Side-chain replacements in a nanobody designed against a PilZ domain-containing protein

The starting design was a 121-residue nanobody (VHH), modelled against the strands and adjoining loops of a PilZ domain-containing protein from Gammaproteobacteria. All structures and outcomes described here were computed rather than measured, and real binding may differ.

Target sequence: MPASTNGLAVQERRKLERHHVSSSLEVFDLDTGEFLGRVVDLHTEGLMLLSERPIELYRGYTLQVNLPMIFDGMREILLDARSLWHRESLAGGQYWTGLHFTHLPDASRRCIERMVGSA

Starting design: QVQLVETGGGLVQPGGSLRLSCTASGFTSGYYFMNWVRQAPGKGLEWLSGISRIFGLTYYADSVKGRFTISRDNAKNTLYLQMNSLQPDDTAVYFCARMNFAKSFEPFEYWGQGTQVTVSS

Predicted starting complex, target first:
Amino acid sequence: MPASTNGLAVQERRKLERHHVSSSLEVFDLDTGEFLGRVVDLHTEGLMLLSERPIELYRGYTLQVNLPMIFDGMREILLDARSLWHRESLAGGQYWTGLHFTHLPDASRRCIERMVGSA
Amino acid sequence: QVQLVETGGGLVQPGGSLRLSCTASGFTSGYYFMNWVRQAPGKGLEWLSGISRIFGLTYYADSVKGRFTISRDNAKNTLYLQMNSLQPDDTAVYFCARMNFAKSFEPFEYWGQGTQVTVSS
């Protein structure tokens, strides 16, 4: 058997690594670890978040935005943002929140610029 | 002049499939978060699905996840909704819409005229 335990373990590890790739831009409150929602659009000034509960307005957050793949050498983006508005979706049960970046590290800024500039 | 035109609706039997199209003019739809929403008789509007300019990521309401697939063809400036396993409670007028992220009081700023989907035996 050419691929004993090592060969099989490598194939299983690649399978597990693929399961870790997110299908969305998930957002977590870094201070509490709470899942807040998913990014539906972003730019260097801010982002729009889709969530299943309302996000408190005019509050500052330290956010971790998980990328759906390694992009620009990063698995996540860290930033500070302040919520400015929200709106309940048309049928209820979804909330759209606009957040303005209050601190955007240079690495995060470059990553965002490459994401939106490639569009 | 921004316009959105939905087509592809019709009458289908339960379990059937339809593919809706939404052709945009006056803007490049691939640069926006584009959406499908519906309104069943006597009910409010229901958001179904969206597709982002960021990595082309797709989003679905739980009620349609696994049955509906959003996609787009940027060369044709056209958004699609593939609807499978249709049931009578999917009967509605279906609209495509562009989100307005700059204005907080109008979540969807442009809408099509809608296309009727009727699922009945």

Residues were numbered sequentially along each chain, without an antibody scheme. The binder's CDR2 lay against target Ser23 to Leu25, Arg38 to Leu42, and a nonpolar patch around Met69 and Phe71. CDR1 touched target Val40, Trp96 and Ala119, while CDR3 reached across target Met48 to Arg87. The framework also took part, notably at target Leu90 and Ala91. Each step was compared with its parent, the best design up to that point.

1. K103L and E109T replaced two charged CDR3 residues, neither in steady contact with the target. With this pair, the binder ended up with better predicted binding. Leu103 settled against target His43, Glu45 and His100, whereas Thr109 found no lasting partner. Covering that surface with a nonpolar side chain may have helped, although the replacements were not separated. Both were carried forward.

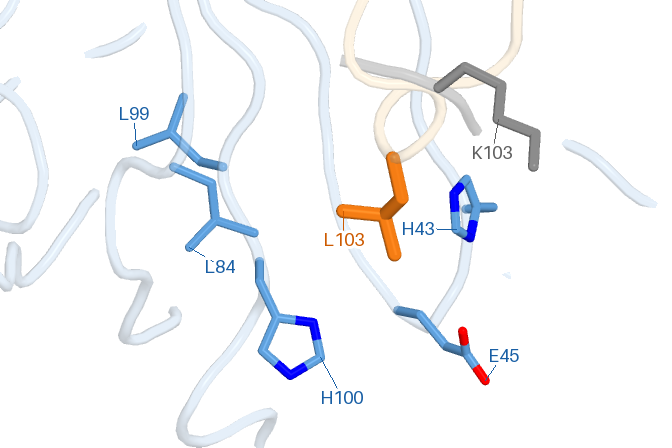
K103L near target His43, Glu45 and His100, with the old binder laid onto the new pose (old side chain gray, new orange, target residues blue). Dashes in these pictures mark polar contacts in a single prediction; the text counts only contacts that most of the models share.

2. F33Y added a hydroxyl to a CDR1 ring that rested on target Val40. In the predictions, it appeared to boost binding greatly. Tyr33 kept that contact, reached target Asp41 and Trp96, and formed a hydrogen bond to Trp96. Binder Ser52 also regained a hydrogen bond to the target Val40 backbone, lost in step 1. The hydroxyl probably supplied a polar link without sacrificing the ring's packing. This design became the parent.

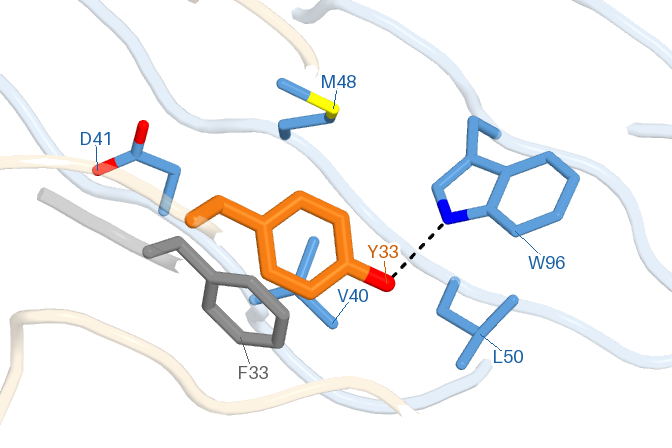
F33Y beside target Val40, Asp41 and Trp96.

3. L57I altered a CDR2 leucine lying against target Ser24 and Leu25, and N100E a CDR3 asparagine that grazed target Met48. The computed outcome, relative to the parent, was a large loss. Both new residues kept the same partners, but binder Met99, Phe101 and Glu106 lost their packing with target Trp85, Asp41 and Arg87, respectively. Altered branching or the added charge may have unsettled the loops, though the local contacts did not reveal which. The parent was retained.

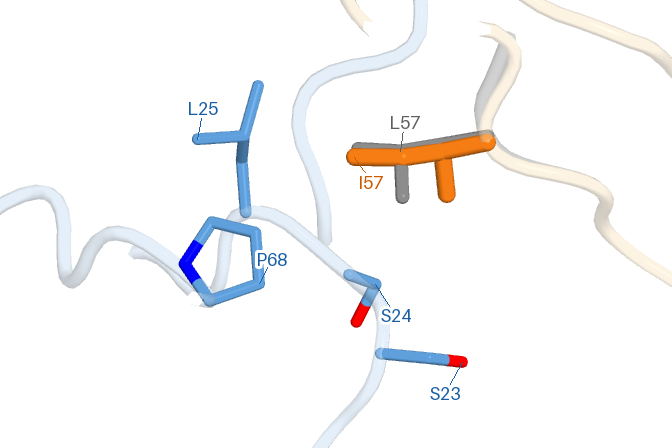
L57I beside target Ser23, Ser24, Leu25 and Pro68.

4. G30S changed a CDR1 glycine with no stable target contact, and S104F a CDR3 serine that only brushed target Leu84 and Trp85. The expected consequence for complex formation was a gain. Phe104 packed against target Leu84, while Ser30 remained unengaged. The added hydrophobic contact was a plausible cause, but an effect of Ser30 on loop flexibility could not be excluded. Both replacements entered the parent.

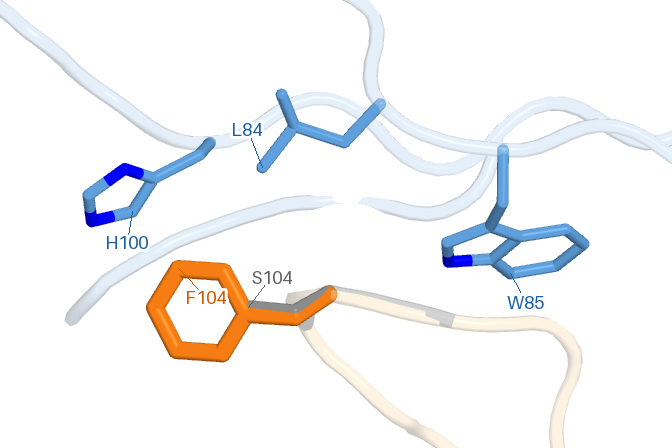
S104F near target Leu84, Trp85 and His100.

5. L103E and F104G replaced neighbouring CDR3 residues, the leucine touching target Glu45 and His100 and the phenylalanine touching target Leu84. The binder ended up with far worse modelled binding. Neither new residue held a contact, and binder Ala102 lost its backbone hydrogen bond to target Trp85. Loss of nonpolar surface probably loosened this segment, perhaps aggravated by repulsion between Glu103 and target Glu45. Neither replacement was kept.

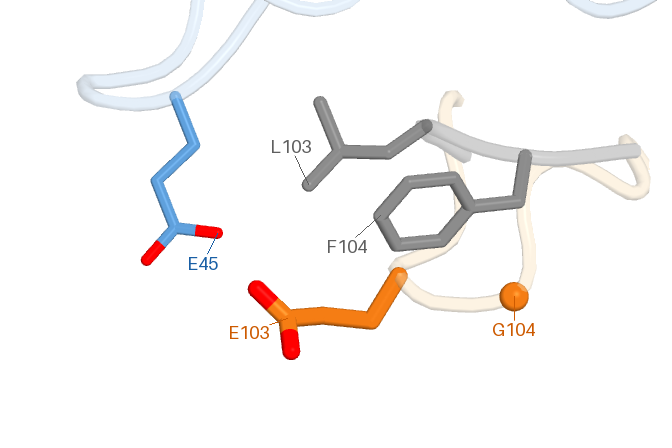
L103E and F104G with target Glu45, the old binder laid onto the new pose.

6. F55W and Y59W enlarged two CDR2 aromatics. Phe55 had nestled among target Pro68, Met69, Phe71 and Met115. Tyr59 had lain against target Arg38, Val40 and Leu50, hydrogen bonding to the Val39 backbone. By computation, the pair appeared to compromise binding severely. The variant could not be placed reliably, leaving its contacts unknown. Tryptophan may have been too bulky at either site, and it lacked the Tyr59 hydroxyl. The parent stood.

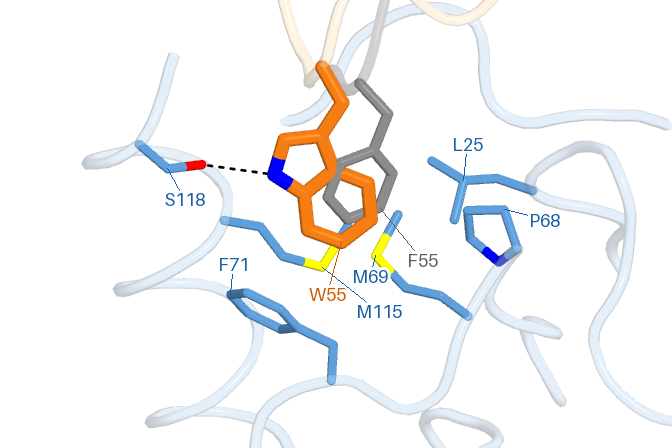
F55W with target Pro68, Met69, Phe71 and Met115.

7. L57I was combined with M99I in CDR3. Leu57 had contacted target Ser24, Leu25 and Pro68, and Met99 had contacted target Met48, Trp85, Arg87 and Trp96. Against the parent, the predicted outcome was a large loss. No dependable binding geometry emerged. Isoleucine, which branches close to the backbone, may have fitted poorly in place of either leucine or the longer, flexible methionine. The pair was discarded.

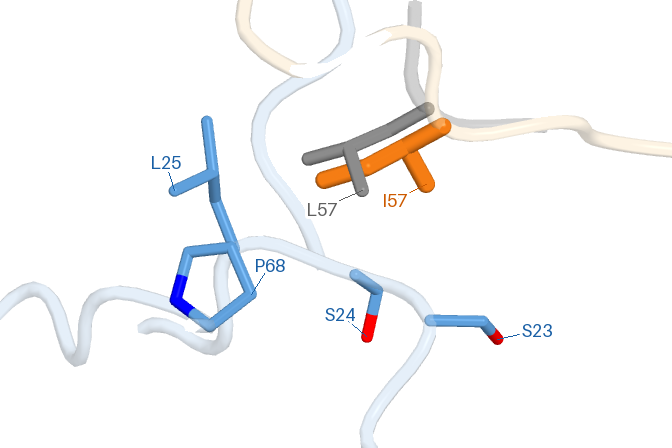
L57I with target Ser23, Ser24, Leu25 and Pro68.

8. I54L accompanied Y59W in CDR2. Ile54 had sat against target Leu25, Leu42 and Met115, and Tyr59 along target Arg38 to Val40 and Leu50. The modelled consequence for complex formation was a large loss. The binder's position became uncertain. The replacement shared with step 6 cast suspicion on Trp59, but the altered shape at position 54 could also have mattered. The parent was unchanged.

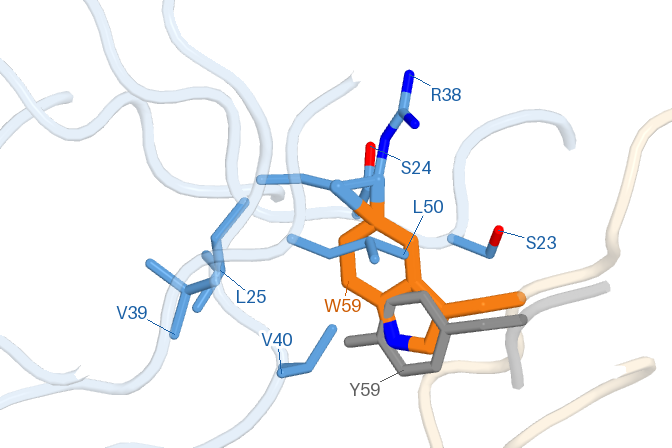
Y59W with target Arg38, Val39, Val40 and Leu50.

9. L57G and L103T replaced two leucines, the first touching target Ser24, Leu25 and Pro68, the second target Glu45 and His100. Here the binder ended up with much weaker predicted binding. Gly57 only skimmed target Ser23 and Ser24. Thr103 still touched target His100, and made a hydrogen bond to target His43 and a backbone one to Trp85. These polar links apparently did not make up for the nonpolar surface removed across the two sites. Both replacements were dropped.

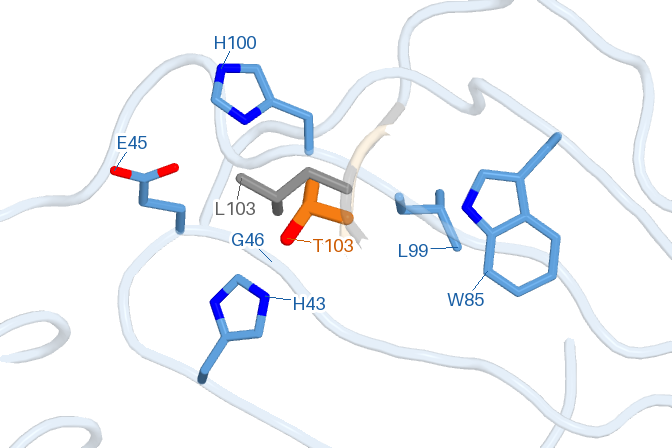
L103T beside target His43, Glu45, Trp85 and His100.

10. F101L replaced a CDR3 ring lying over target Asp41, His43, Gly46, Leu47 and Met48. In the predictions, it appeared to compromise binding. Leu101 retained most of these partners, exchanging target Gly46 for Leu42, while binder Ile54 lost contact with target Met115. A broad, flat ring probably covered this strand surface better than a smaller, branched side chain. Phe101 was retained.

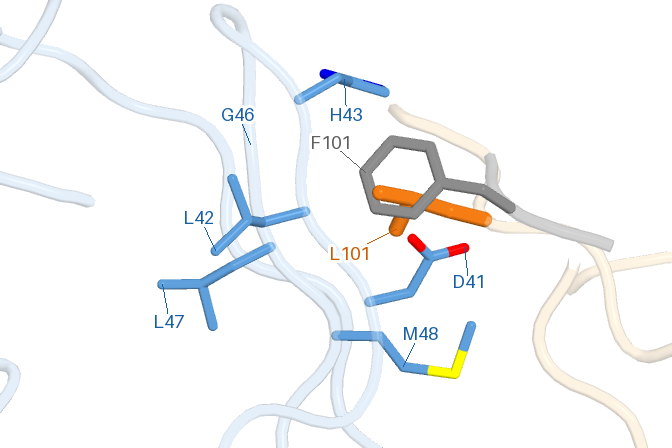
F101L against target Asp41 to His43 and Gly46 to Met48.

11. F55W was paired with P107I in CDR3. Phe55 had occupied the target patch of Pro68, Met69, Phe71 and Met115, while Pro107 had rested on target Trp85, with a backbone hydrogen bond to Arg87. The computed outcome, compared with the parent, was a large loss. Trp55 touched the same patch. Ile107 met target Met48 and Trp85 but lacked the hydrogen bond, and binder Tyr33, Ser52 and Met99 each lost some packing. Extra bulk or the loss of proline's rigidity may have shifted the loops. Neither replacement was adopted.

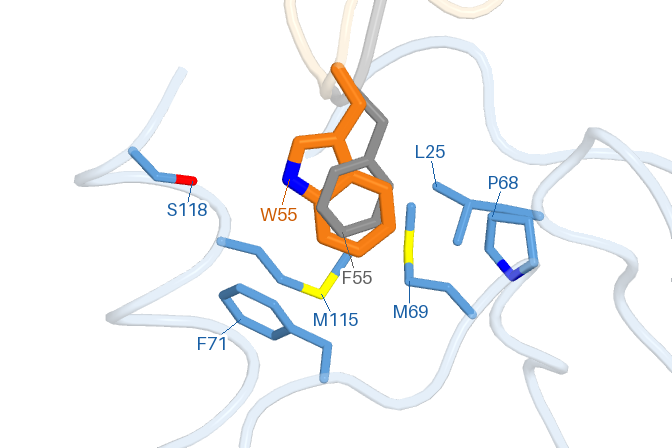
F55W beside target Leu25, Pro68, Met69, Phe71 and Met115.

12. R53F and L57Y introduced aromatics into CDR2. Arg53 had formed a salt bridge with target Asp41, hydrogen bonded to the target Leu42 backbone and touched Ala119. Leu57 had lain against target Ser24, Leu25 and Pro68. The expected consequence for complex formation was a large loss. No trustworthy arrangement of the chains was obtained. Phenylalanine's inability to reproduce the arginine's polar bonds offered one explanation, and crowding by Tyr57 another. The parent was kept.

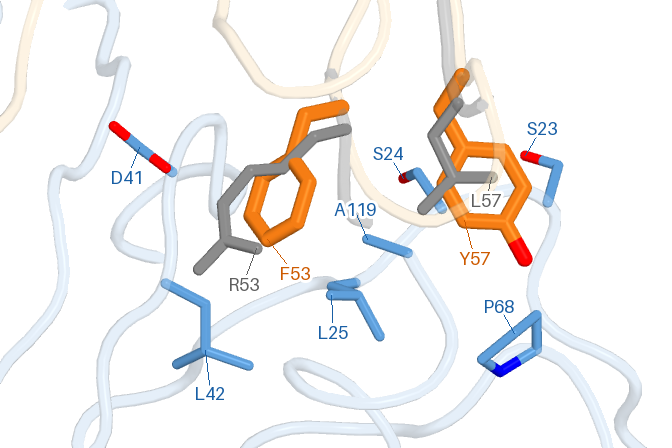
L57Y and R53F with target Ser24, Leu25, Asp41, Leu42, Pro68 and Ala119.

13. R53V and Y59R replaced the arginine paired with target Asp41 and the tyrosine bonded to the target Val39 backbone. With these, the binder ended up far worse in predicted binding. Its placement was too uncertain to assign contacts. Valine could not sustain the salt bridge, and Arg59 may have been repelled by target Arg38. The variant was set aside.

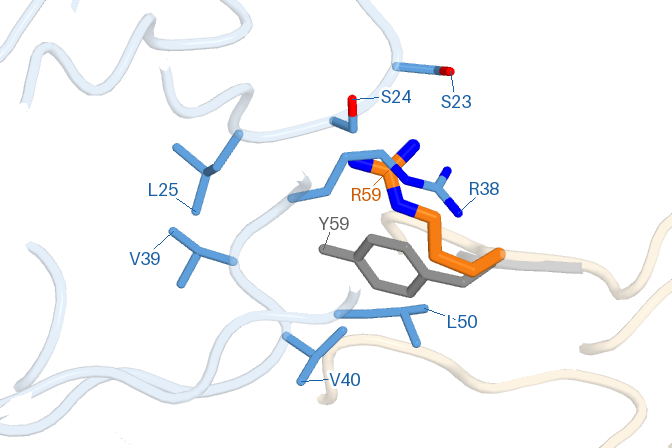
Y59R near target Arg38, Val39, Val40 and Leu50, with the variant laid onto the earlier design's pose.

14. F105M changed a CDR3 residue whose contact was a backbone hydrogen bond to target Trp85. By computation, the replacement appeared to be about neutral. Met105 preserved the bond, suggesting that the ring itself contributed little here. Phe105 stayed in the parent.

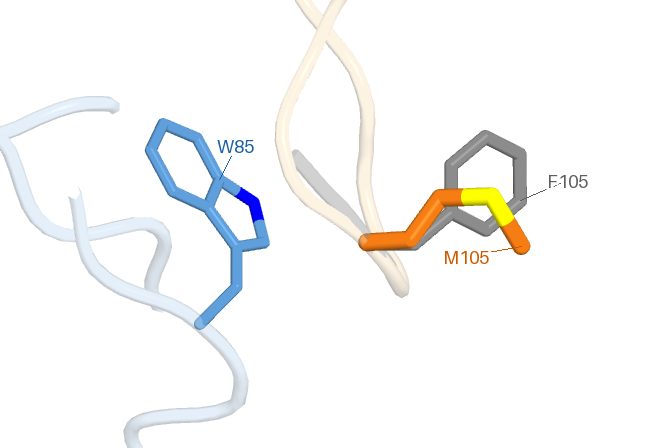
F105M beside target Trp85.

15. Y31N shortened a CDR1 residue resting on target Ala119, and T58W enlarged a CDR2 residue in marginal contact with target Arg38. The predicted outcome, set against the parent, was a large loss. Neither new residue engaged the target steadily, and binder Tyr33, Ile54 and Leu57 lost their packing with target Asp41, Met115 and Pro68, respectively. The disturbance seemed to have spread through both loops, although its source was not isolated. The pair was rejected.

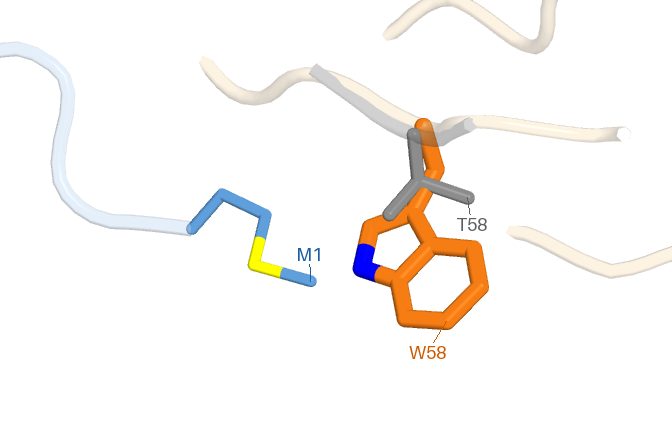
T58W with target Met1.

16. L103H replaced only the CDR3 leucine that lay against target Glu45 and His100. The modelled consequence for complex formation was a large loss. His103 made no persistent contact. Binder Ala102 lost its hydrogen bond to target Trp85, and binder Phe104 and Glu106 no longer packed against target Leu84 and Arg87, respectively. Like lysine and glutamate before it, histidine failed to settle here, suggesting that leucine helped seat the surrounding loop. Leu103 was retained.

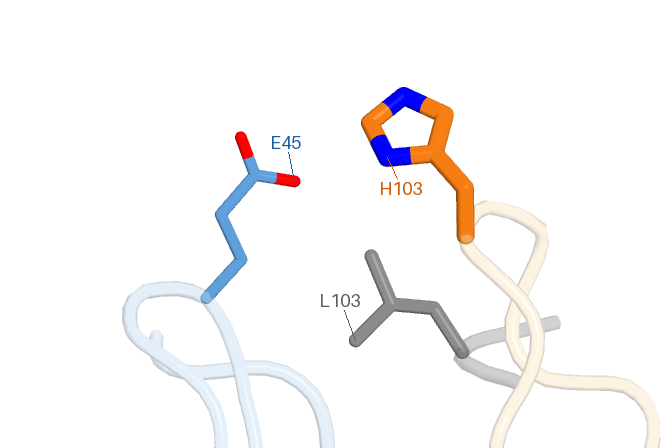
L103H with target Glu45, the old binder laid onto the new pose.

17. Y59W was combined with F105L. Tyr59 had contacted target Arg38 to Val40 and Leu50, and Phe105 had made a backbone bond to target Trp85. The binder ended up with far poorer expected binding. It adopted no well-defined position. Because position 105 had tolerated methionine and every Trp59 variant had fared badly, Y59W was the likelier cause, though it was never tested alone. The parent remained.

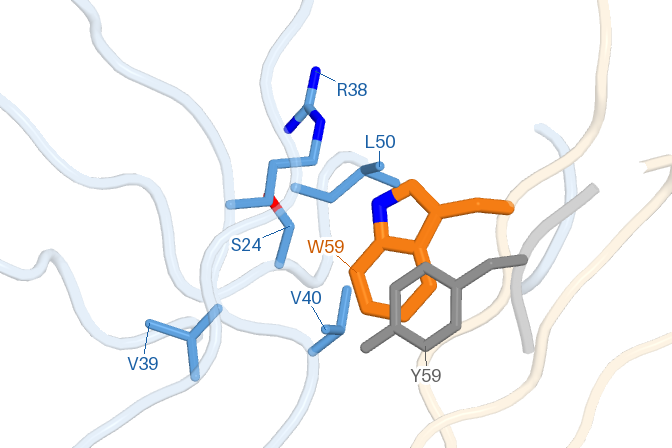
Y59W with target Ser24, Arg38, Val39, Val40 and Leu50.

18. A102G removed the methyl group from a CDR3 residue that made a backbone hydrogen bond to target Trp85. In the predictions, it appeared to compromise binding. Gly102 kept the bond, so the contacts did not explain the result. Greater backbone freedom may have made the bound loop shape less favorable. Ala102 was kept.

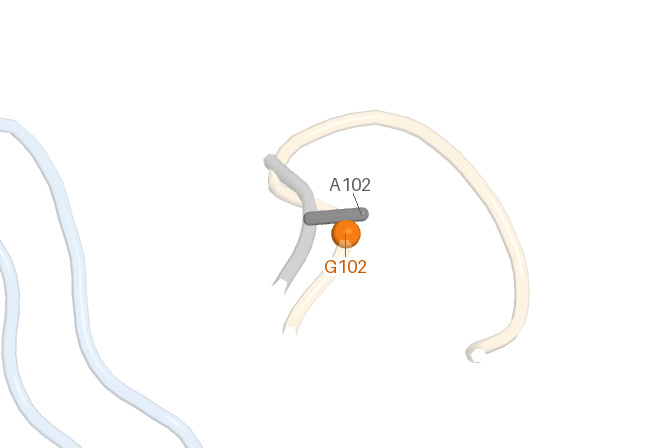
A102G in close-up, with no target residue near enough to be drawn.

The best design overall was that of step 4, carrying G30S, F33Y, K103L, S104F and E109T. It was predicted to bind far better than the starting design, and its interface was modelled with confidence.

Final design: QVQLVETGGGLVQPGGSLRLSCTASGFTSSYYYMNWVRQAPGKGLEWLSGISRIFGLTYYADSVKGRFTISRDNAKNTLYLQMNSLQPDDTAVYFCARMNFALFFEPFTYWGQGTQVTVSS

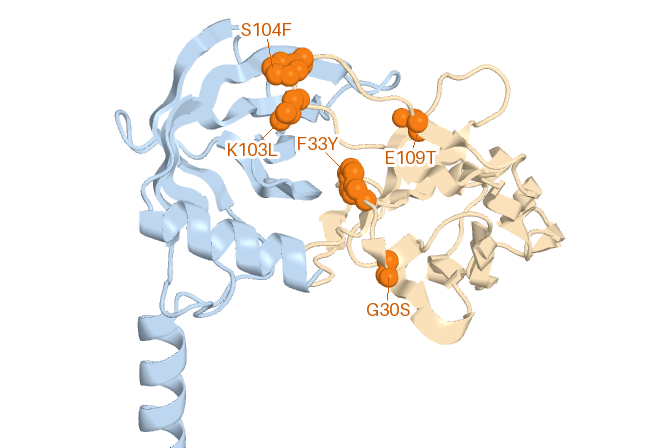
The whole final complex, with the target pale blue, the binder pale orange and side chains that differ from the start as orange spheres.

In this complex, CDR3 followed the target strand from Leu84 to Arg87. Binder Ala102 and Phe105 made backbone hydrogen bonds to target Trp85. Target Arg87 formed a salt bridge with binder Glu106 and hydrogen bonds with binder Pro107 and Thr109, the latter having been unengaged when first introduced.

Against this target, the predictions favored closely fitted nonpolar side chains supported by specific polar bonds. Single replacements gave the clearest evidence: tyrosine at binder position 33 to bond with target Trp96, phenylalanine at 101 to cover the strands around target His43 and Met48, alanine over glycine at 102, and leucine at 103 against target Glu45 and His100. Position 105 accepted methionine as readily as phenylalanine.

Paired replacements gave less direct support for binder Phe104 against target Leu84, Arg53 opposite target Asp41, and Tyr59 at the target Val39 backbone. They likewise favored preserving the nonpolar shapes of binder Ile54, Phe55, Leu57, Met99 and Pro107. The predictions disfavored charged or polar residues at 103, glycine in place of interface residues, and every combination that put tryptophan into CDR2 or exchanged leucine and isoleucine there.